Q: The target is the phage gp6-like head-tail connector protein from Thomasclavelia: MEEELLELTKDFLGLAWIDESAEKKLKIIISNSVADLDEKSGVNNIYTEPGKAQSLFLNRVMYERANALDDFYINYRKEIIAFINKAKVRKYAGKQE

The starting nanobody, numbered sequentially along its chain, is: QVQLQESGGGLVQAGGSLRLSCAASGGTFEKLNLAWFRQAPGKAREFAAGIRASDGSTDYEDSVKGRFTISRDNAKNTMYLQMNSLKPEDTAVYYCAASKLKGRIDLSREEFYNYWGKGTQVTVSS

Here is the predicted structure of the unmutated complex.
């Protein structure tokens, strides 16, 4: 699962092979991105499947790699708000099972 | 999946001109941030010129400013680099690069581009 997300992320970034140091750095960024988006949405998301969560995750990874994470939150504000609101709807619907 | 193909490279004498083209497919061209990077022999790849999807604004590396002009033709899904007053130090493989990131980005950062062409050789002889 963590390895699947790593490979998906490498493919998205166009990275064929990276050394151990670069891979360790990427894994940290991946972990940060998962933790941040799960915290903001209040749910554990699946980032290996197509959708808004995956799109935000991959774009956040790109921005953090560029040391420009603040710009991610500015440039994707509307998408992040929509993502959070959709997660809240799912959470309440799930509680009514 | 965006695919990029460069063309227009070749051998040119110093002081001459060359126009590179980058044809794009597999996406919405007008929403792409586009850039040219170049790699001289034995050197790291460096930014040359870029154009933003957000507002069409452009940036240039200082050594090419005033000599190179980046442009885009959305009808042809093609980006161009017009290179004038060429110098031997402009000799490099030139890569086109693209990104779907929203908003204003620093065009010079390689990390912002996840679609790349295979490159085209430009050789400037003195």
């Amino acid at each position: 699962m963590e390895e699947e997300l790593l490979e998906l992320t490498k493919d998205f970034l166009g990275l064929a092979w990276i050394d151990e140091s670069a891979e360790k750095k990427l894994k940290i960024i991946i972990s940060n991105s998962v933790a941040d988006l799960d915290e903001k949405s209040g749910v554990n998301n699946i980032y290996t499947e197509p959708g808004k969560a995956q799109s935000l995750f991959l774009n956040r990874v790109m921005y953090e790699r560029a040391n420009a994470l603040d710009d991610f939150y500015i440039n994707y504000r509307k998408e992040i708000i929509a993502f959070i609101n959709k997660a809240k709807v799912r959470k309440y619907a799930g509680k009514q099972e | 999946q965006v695919q990029l193909q460069e063309s227009g490279g070749g051998l040119v004498q110093a002081g001459g001109s060359l126009r590179l083209s980058c044809a794009a497919s597999g996406g919405t061209f007008e929403k792409l941030n586009l850039a040219w990077f170049r790699q001289a022999p034995g050197k790291a790849r460096e930014f040359a010129a870029g154009i933003r999807a957000s507002d069409g604004s452009t940036d240039y590396e200082d050594s090419v400013k005033g000599r190179f002009t980046i442009s885009r033709d959305n009808a042809k899904n093609t980006m161009y680099l017009q290179m004038n007053s060429l110098k031997p130090e402009d000799t490099a493989v030139y890569y086109c690069a693209a990104s779907k990131l929203k908003g204003r980005i620093d065009l010079s950062r390689e990390e912002f581009y996840n679609y790349w062409g295979k490159g085209t050789q430009v050789t400037v002889s003195s």

A: All structures and binding outcomes here are computer predictions, not measurements.

Q: Tell me what replacing the binder's tyrosine 113 with valine does to predicted affinity.

A: Lowers it sharply. Tyr113, in the CDR3 loop, only grazes target Met62, and the mutant has no reliable pose. So little contact cannot explain the loss; the ring may support the loop itself.

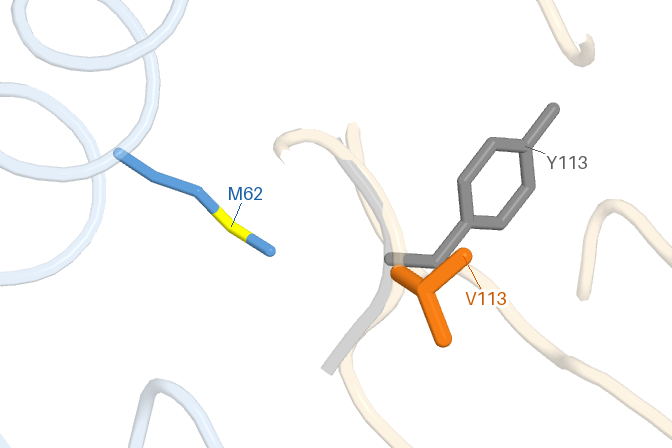
Tyrosine 113 to valine near Met62, with the old side chain gray, the new one orange and target residues blue. Dashes in these pictures mark polar contacts in a single prediction; the text follows the consensus of the predictions, so the two can differ.

Q: Statement: leucine 101 to phenylalanine would impair recognition of the target. True?

A: True, predicted recognition suffers badly. Leu101 nestles against the target's helical Asn59, Met62 and Tyr63. With phenylalanine no convincing complex forms, perhaps because the rigid ring is too large.

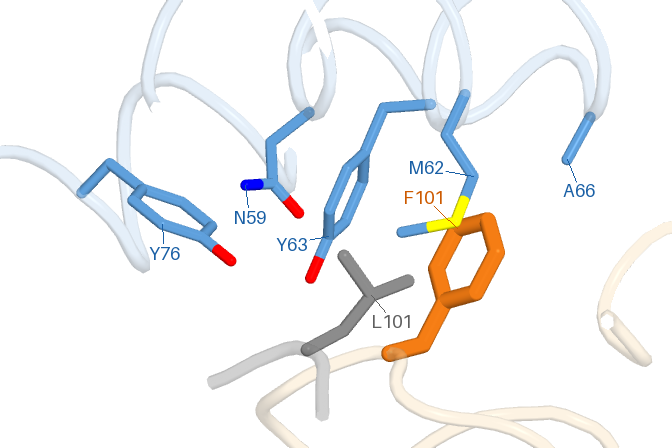
Leucine 101 to phenylalanine, with target Asn59, Met62 and Tyr63.

Q: Could lysine 102 to proline cost the binder some of its grip?

A: Yes, the modelled grip loosens. Lys102 lies against target Tyr76, forms a salt bridge with Glu79, and hydrogen-bonds through its backbone to Tyr63 and Tyr76. Proline, lacking a backbone NH, probably cannot keep that arrangement. The binder shifts, putting Pro102 by target Phe12, Ser55 and Leu58, and new contacts there do not compensate.

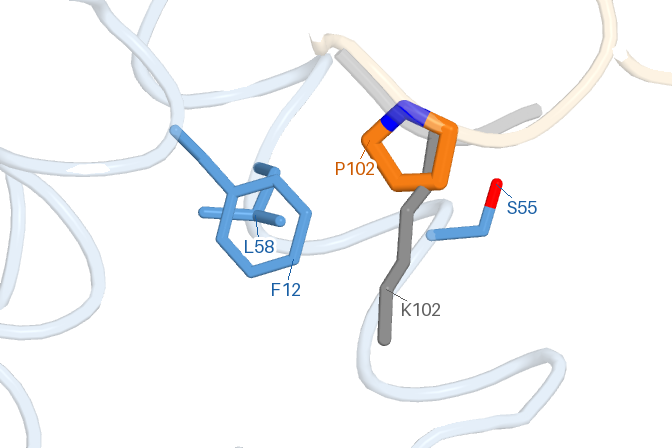
Lysine 102 to proline, the old binder overlaid on the new pose, with target Phe12, Ser55 and Leu58.

Q: Up, down or flat: how does lysine 100 to methionine, with arginine 109 to lysine, affect predicted binding?

A: Up. Position 100 only brushes target Tyr76 either way. Lys109 keeps arginine's hydrogen bond to the backbone of target Ala66, with less packing. These contacts do not explain the gain, and neither replacement can be credited alone. Both carry forward in the best design so far.

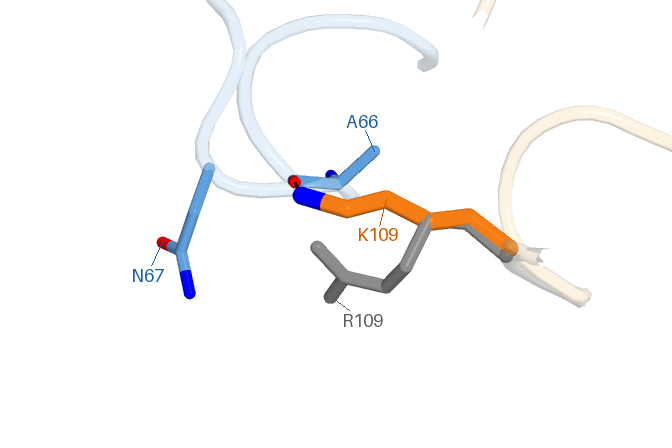
Arginine 109 to lysine, with target Ala66 and Asn67.

Q: What does serine 99 to asparagine, with lysine 102 to proline, do to affinity?

A: Lowers it greatly in the prediction, leaving no dependable pose. Ser99 hardly meets target Met62, whereas Lys102's backbone now bonds to target Asn75 as well as Tyr63 and Tyr76. Proline is the likelier culprit, though asparagine may contribute.

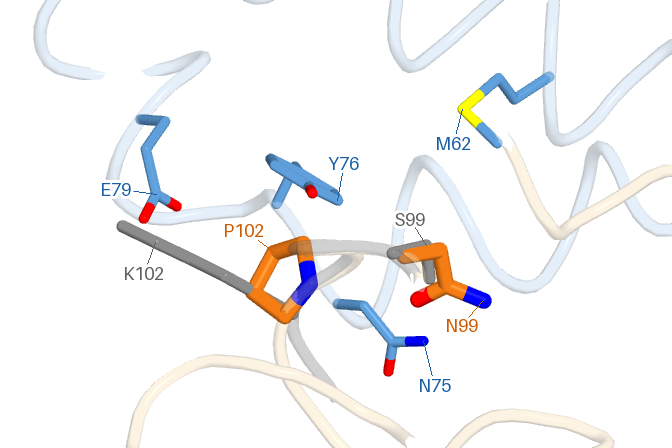
Serine 99 to asparagine and lysine 102 to proline, overlaid on the earlier pose, with target Met62, Asn75, Tyr76 and Glu79.

Q: Statement: phenylalanine 112 to tryptophan would impair recognition. True?

A: True, severely so in the model. Phe112 rests on target Tyr63, Ala66 and Ala68, a largely nonpolar patch suited to its ring. The tryptophan mutant finds no credible placement, suggesting little spare room.

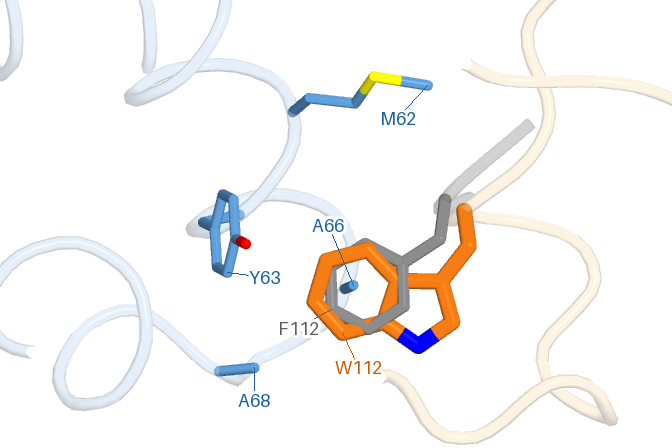
Phenylalanine 112 to tryptophan, with target Tyr63, Ala66 and Ala68.

Q: Could glutamate 111 to valine cost some grip?

A: Yes, the predicted grip loosens greatly. Both side chains lie against target Arg65 and Ala66, but the binder's Phe112 now loses target Ala68. Branched valine may nudge its neighbor, and it removes a negative charge beside the target's arginine.

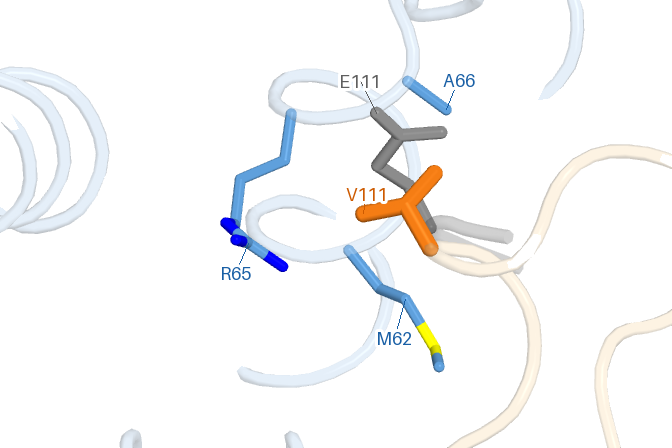
Glutamate 111 to valine, with target Arg65 and Ala66.

Q: Up, down or flat: how does lysine 102 to proline alone affect the best design so far?

A: Far down, as computed. No trustworthy pose remains to preserve the backbone bonds to target Tyr63, Asn75 and Tyr76. Proline is therefore damaging without any change at binder position 99.

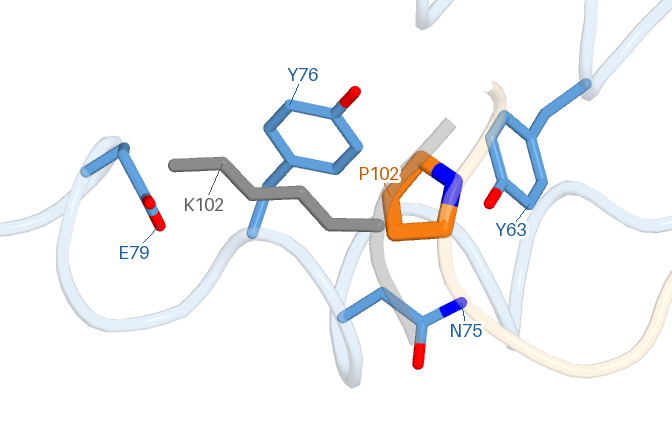
Lysine 102 to proline, with target Tyr63, Asn75, Tyr76 and Glu79.

Q: Tell me what lysine 102 to histidine, with glycine 103 to glutamine, does to affinity.

A: Lowers predicted affinity steeply, with no settled pose. Histidine may fit poorly where lysine stretches along target Tyr76 and Glu79. Alternatively, the loop may need flexible Gly103, which just skims target Asn75. This mutant cannot separate the two.

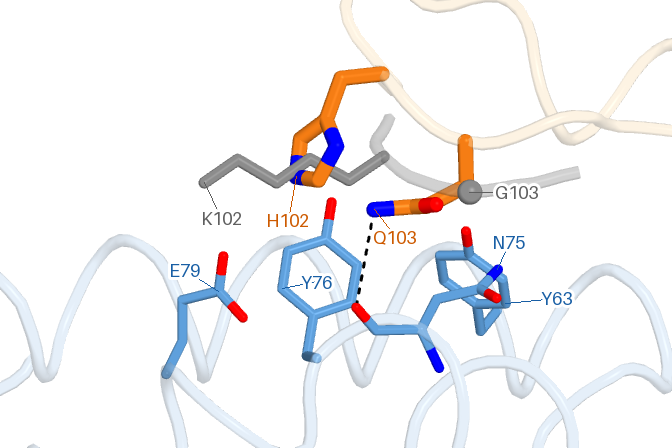
Lysine 102 to histidine and glycine 103 to glutamine, with target Tyr63, Asn75, Tyr76 and Glu79.

Q: Statement: asparagine 114 to valine would impair recognition. True?

A: True, modelled recognition is much poorer. Asn114 hydrogen-bonds to the backbone of target Phe12 and sits against Phe12, Leu13 and Met62. Valine retains only Leu13. Despite the greasy surroundings, the polar amide seems to be an anchor.

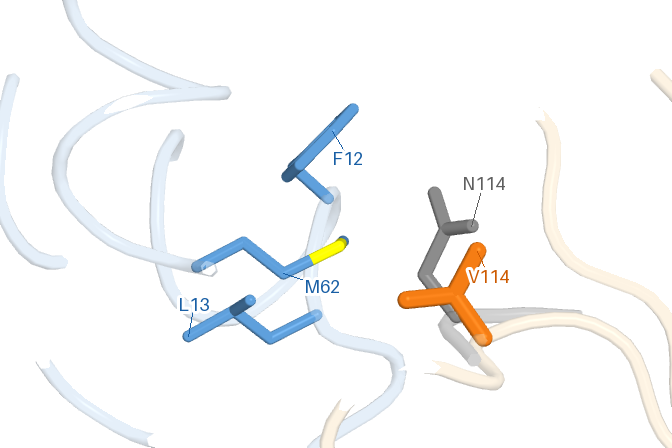
Asparagine 114 to valine, with target Phe12, Leu13 and Met62.

Q: Could glycine 103 to isoleucine cost some grip?

A: Yes, much of the predicted grip goes. Isoleucine makes only glancing contact with target Tyr63 and Asn75, while the binder's Lys102 stops packing against target Glu79. A branched side chain probably distorts this stretch of loop.

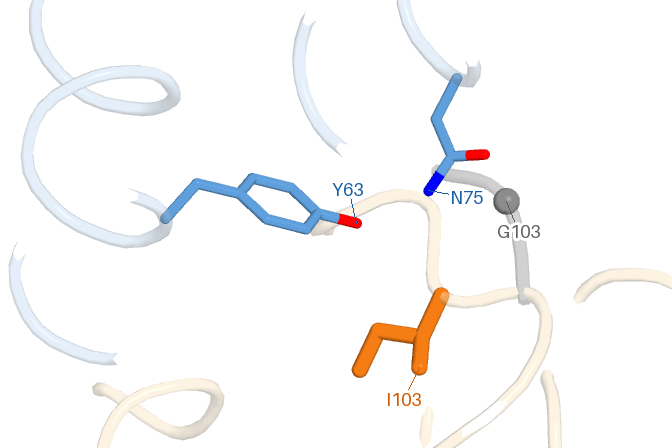
Glycine 103 to isoleucine, with target Tyr63 and Asn75.

Q: Up, down or flat for lysine 109 to serine?

A: Down, by a large predicted margin. Serine scarcely reaches target Ala66, losing the hydrogen bond to its backbone, and the binder's Phe112 slips off target Ala68. Arginine and lysine both make that bond, so length appears important.

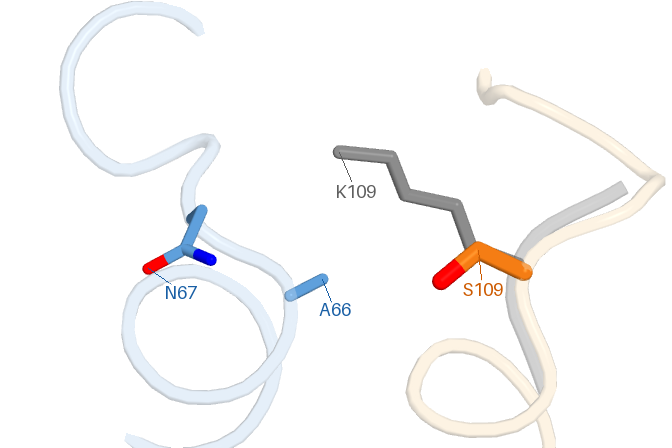
Lysine 109 to serine, with target Ala66 and Asn67.

Q: What does serine 99 to proline, with glutamate 111 to lysine, do to affinity?

A: Lowers it drastically in the model, which cannot place the binder reliably. Lysine would put a positive charge beside target Arg65, while proline would constrain the loop at a position hardly touching the target. Either could be responsible.

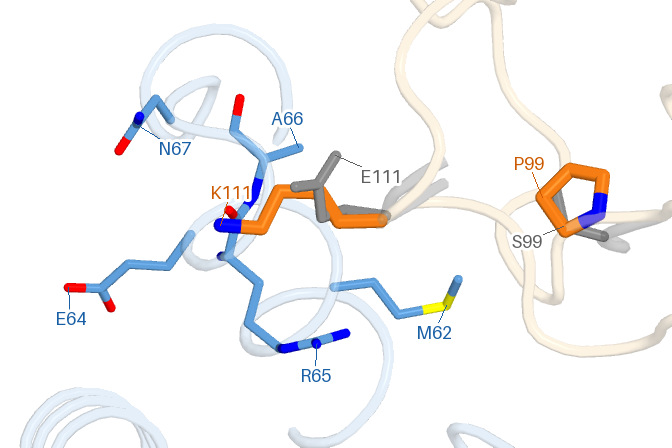
Serine 99 to proline and glutamate 111 to lysine, overlaid on the earlier pose, with target Met62, Arg65 and Ala66.

Q: Statement: serine 99 to lysine, with phenylalanine 112 to tyrosine, would impair recognition. True?

A: True, predicted recognition falls heavily and the pose becomes uncertain. Tyrosine brings a hydroxyl to the patch around target Tyr63, Ala66 and Ala68, and lysine adds bulk and charge near target Met62. Their separate effects are unknown.

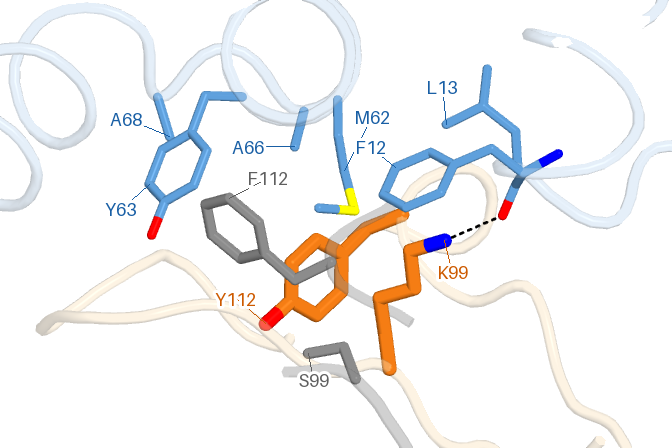
Serine 99 to lysine and phenylalanine 112 to tyrosine, with target Met62, Tyr63, Ala66 and Ala68.

Q: Could phenylalanine 112 to tryptophan, with tyrosine 113 to methionine, cost some grip?

A: Yes, the computed grip weakens greatly, with no clear pose. Tryptophan alone already does this at the patch around target Ala66, so we learn only that methionine, beside target Met62, does not rescue it.

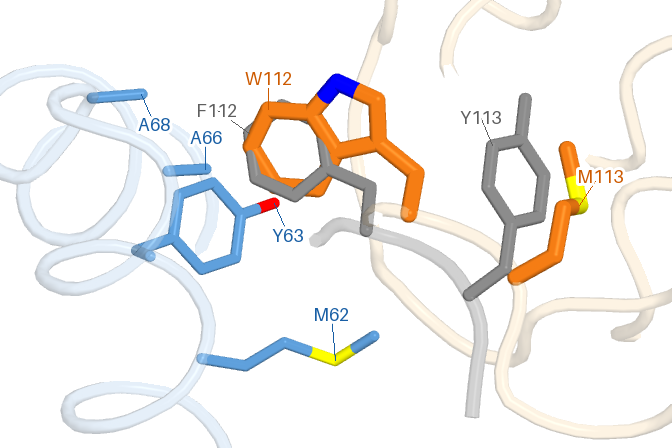
Phenylalanine 112 to tryptophan and tyrosine 113 to methionine, with target Met62, Tyr63, Ala66 and Ala68.

Q: Up, down or flat for leucine 101 to glutamine, with glycine 103 to alanine?

A: Down, in the prediction. Gln101 hydrogen-bonds to target Asn59, Tyr63 and Tyr76 but gives up leucine's packing on Asn59 and Met62, while Ala103 settles against target Asn75. Meanwhile the binder's Lys102 loses its backbone bonds to the target. Whichever replacement causes that, the new contacts apparently do not repay it.

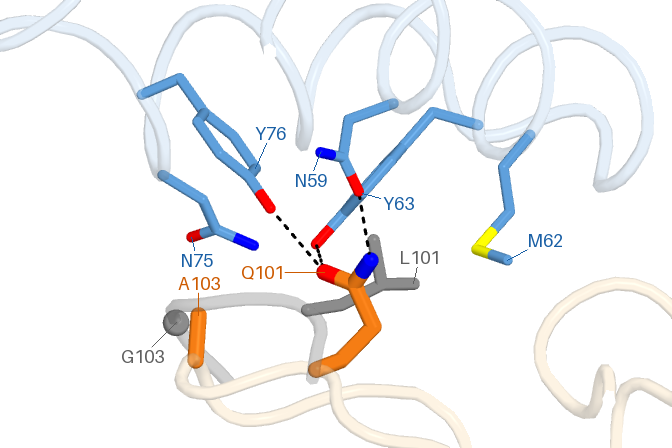
Leucine 101 to glutamine and glycine 103 to alanine, with target Asn59, Met62, Tyr63, Asn75 and Tyr76.

Q: Tell me what lysine 102 to leucine does to affinity.

A: Leaves predicted affinity about unchanged, so lysine stays. Leucine loses the salt bridge to target Glu79 and the bond to Asn75, yet keeps the backbone bonds to Tyr63 and Tyr76 and the packing on Tyr76 and Glu79. Backbone and packing seem to matter more than charge.

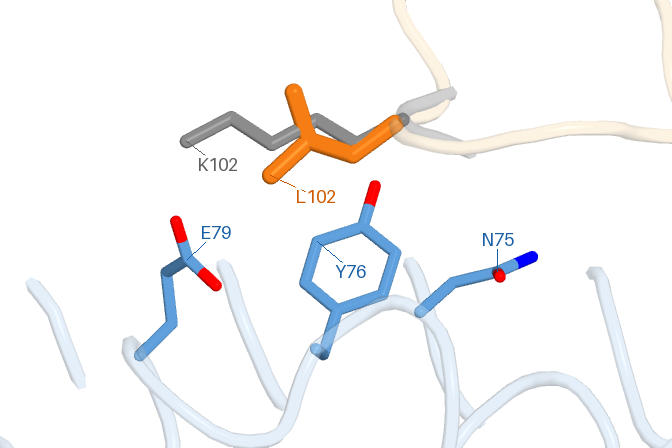
Lysine 102 to leucine, with target Asn75, Tyr76 and Glu79.

Q: Statement: serine 99 to glycine, with glycine 103 to arginine, would impair recognition. True?

A: True, modelled recognition is far worse, with no believable pose. The original residues only lightly touch target Met62 and Asn75, so lost contacts explain little. Arginine may crowd the loop, as isoleucine seems to, or glycine may slacken it.

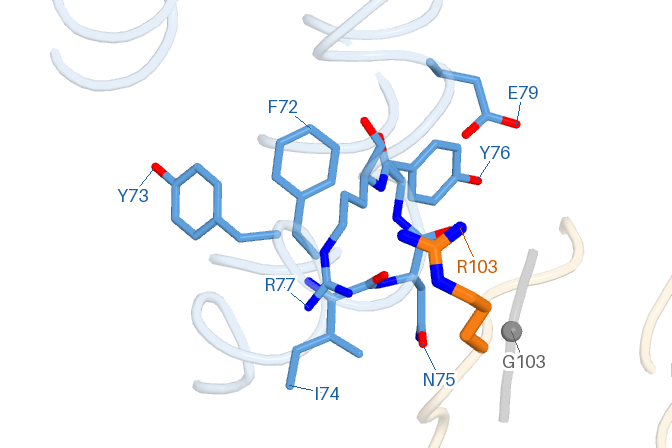
Glycine 103 to arginine, overlaid on the earlier pose, with target Asn75, Tyr76 and Glu79.

Q: Could arginine 104 to proline cost some grip?

A: No, the predicted grip tightens. Arg104 makes only passing contact with target Asn75, whereas Pro104 hydrogen-bonds to it through its backbone, and the binder's Lys102 gives up its own bond to that residue. Proline may hold the loop in a suitable shape. This replacement is kept.

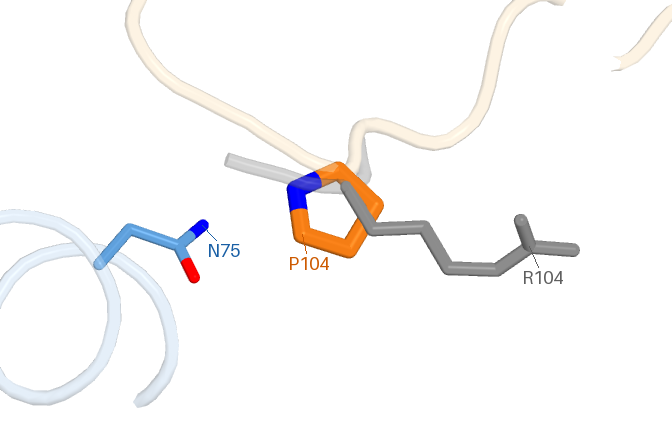
Arginine 104 to proline, with target Asn75.

Q: Which design is best overall?

A: That last mutant, combining lysine 100 to methionine, arginine 104 to proline and arginine 109 to lysine. It is predicted to bind far better than the start, with a confidently modelled interface: QVQLQESGGGLVQAGGSLRLSCAASGGTFEKLNLAWFRQAPGKAREFAAGIRASDGSTDYEDSVKGRFTISRDNAKNTMYLQMNSLKPEDTAVYYCAASMLKGPIDLSKEEFYNYWGKGTQVTVSS

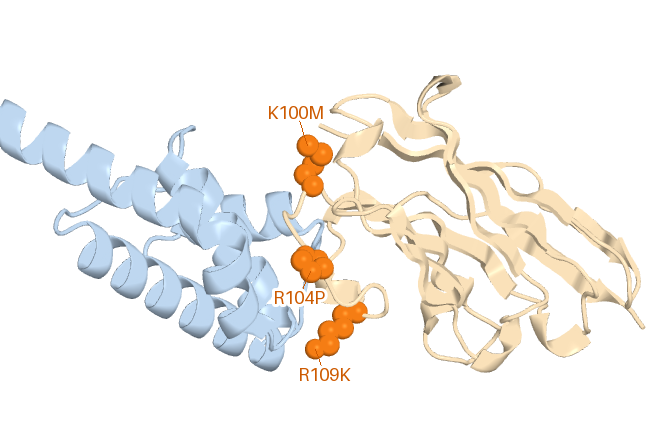
The final complex, target pale blue and binder pale orange, with the changed side chains as orange spheres.

Q: What does this target want from a binder?

A: The predictions favor a closely fitted CDR3. They want leucine at binder position 101 against target Met62 and Tyr63, and phenylalanine at 112 over Tyr63, Ala66 and Ala68. Position 102 needs its backbone bonded to target Tyr63 and Tyr76, with lysine or leucine supplying the packing. Also favored are proline at 104 by target Asn75, a long hydrogen-bond donor at 109 reaching Ala66, glutamate at 111 beside Arg65, and asparagine at 114 bonded to Phe12's backbone.

They disfavor larger rings at 101 and 112, proline at 102, serine at 109 and valine at 111 or 114. The binder's Gly103 and Tyr113 are best left alone despite their slight contact, and probably Ser99 too, though it changes only alongside other replacements.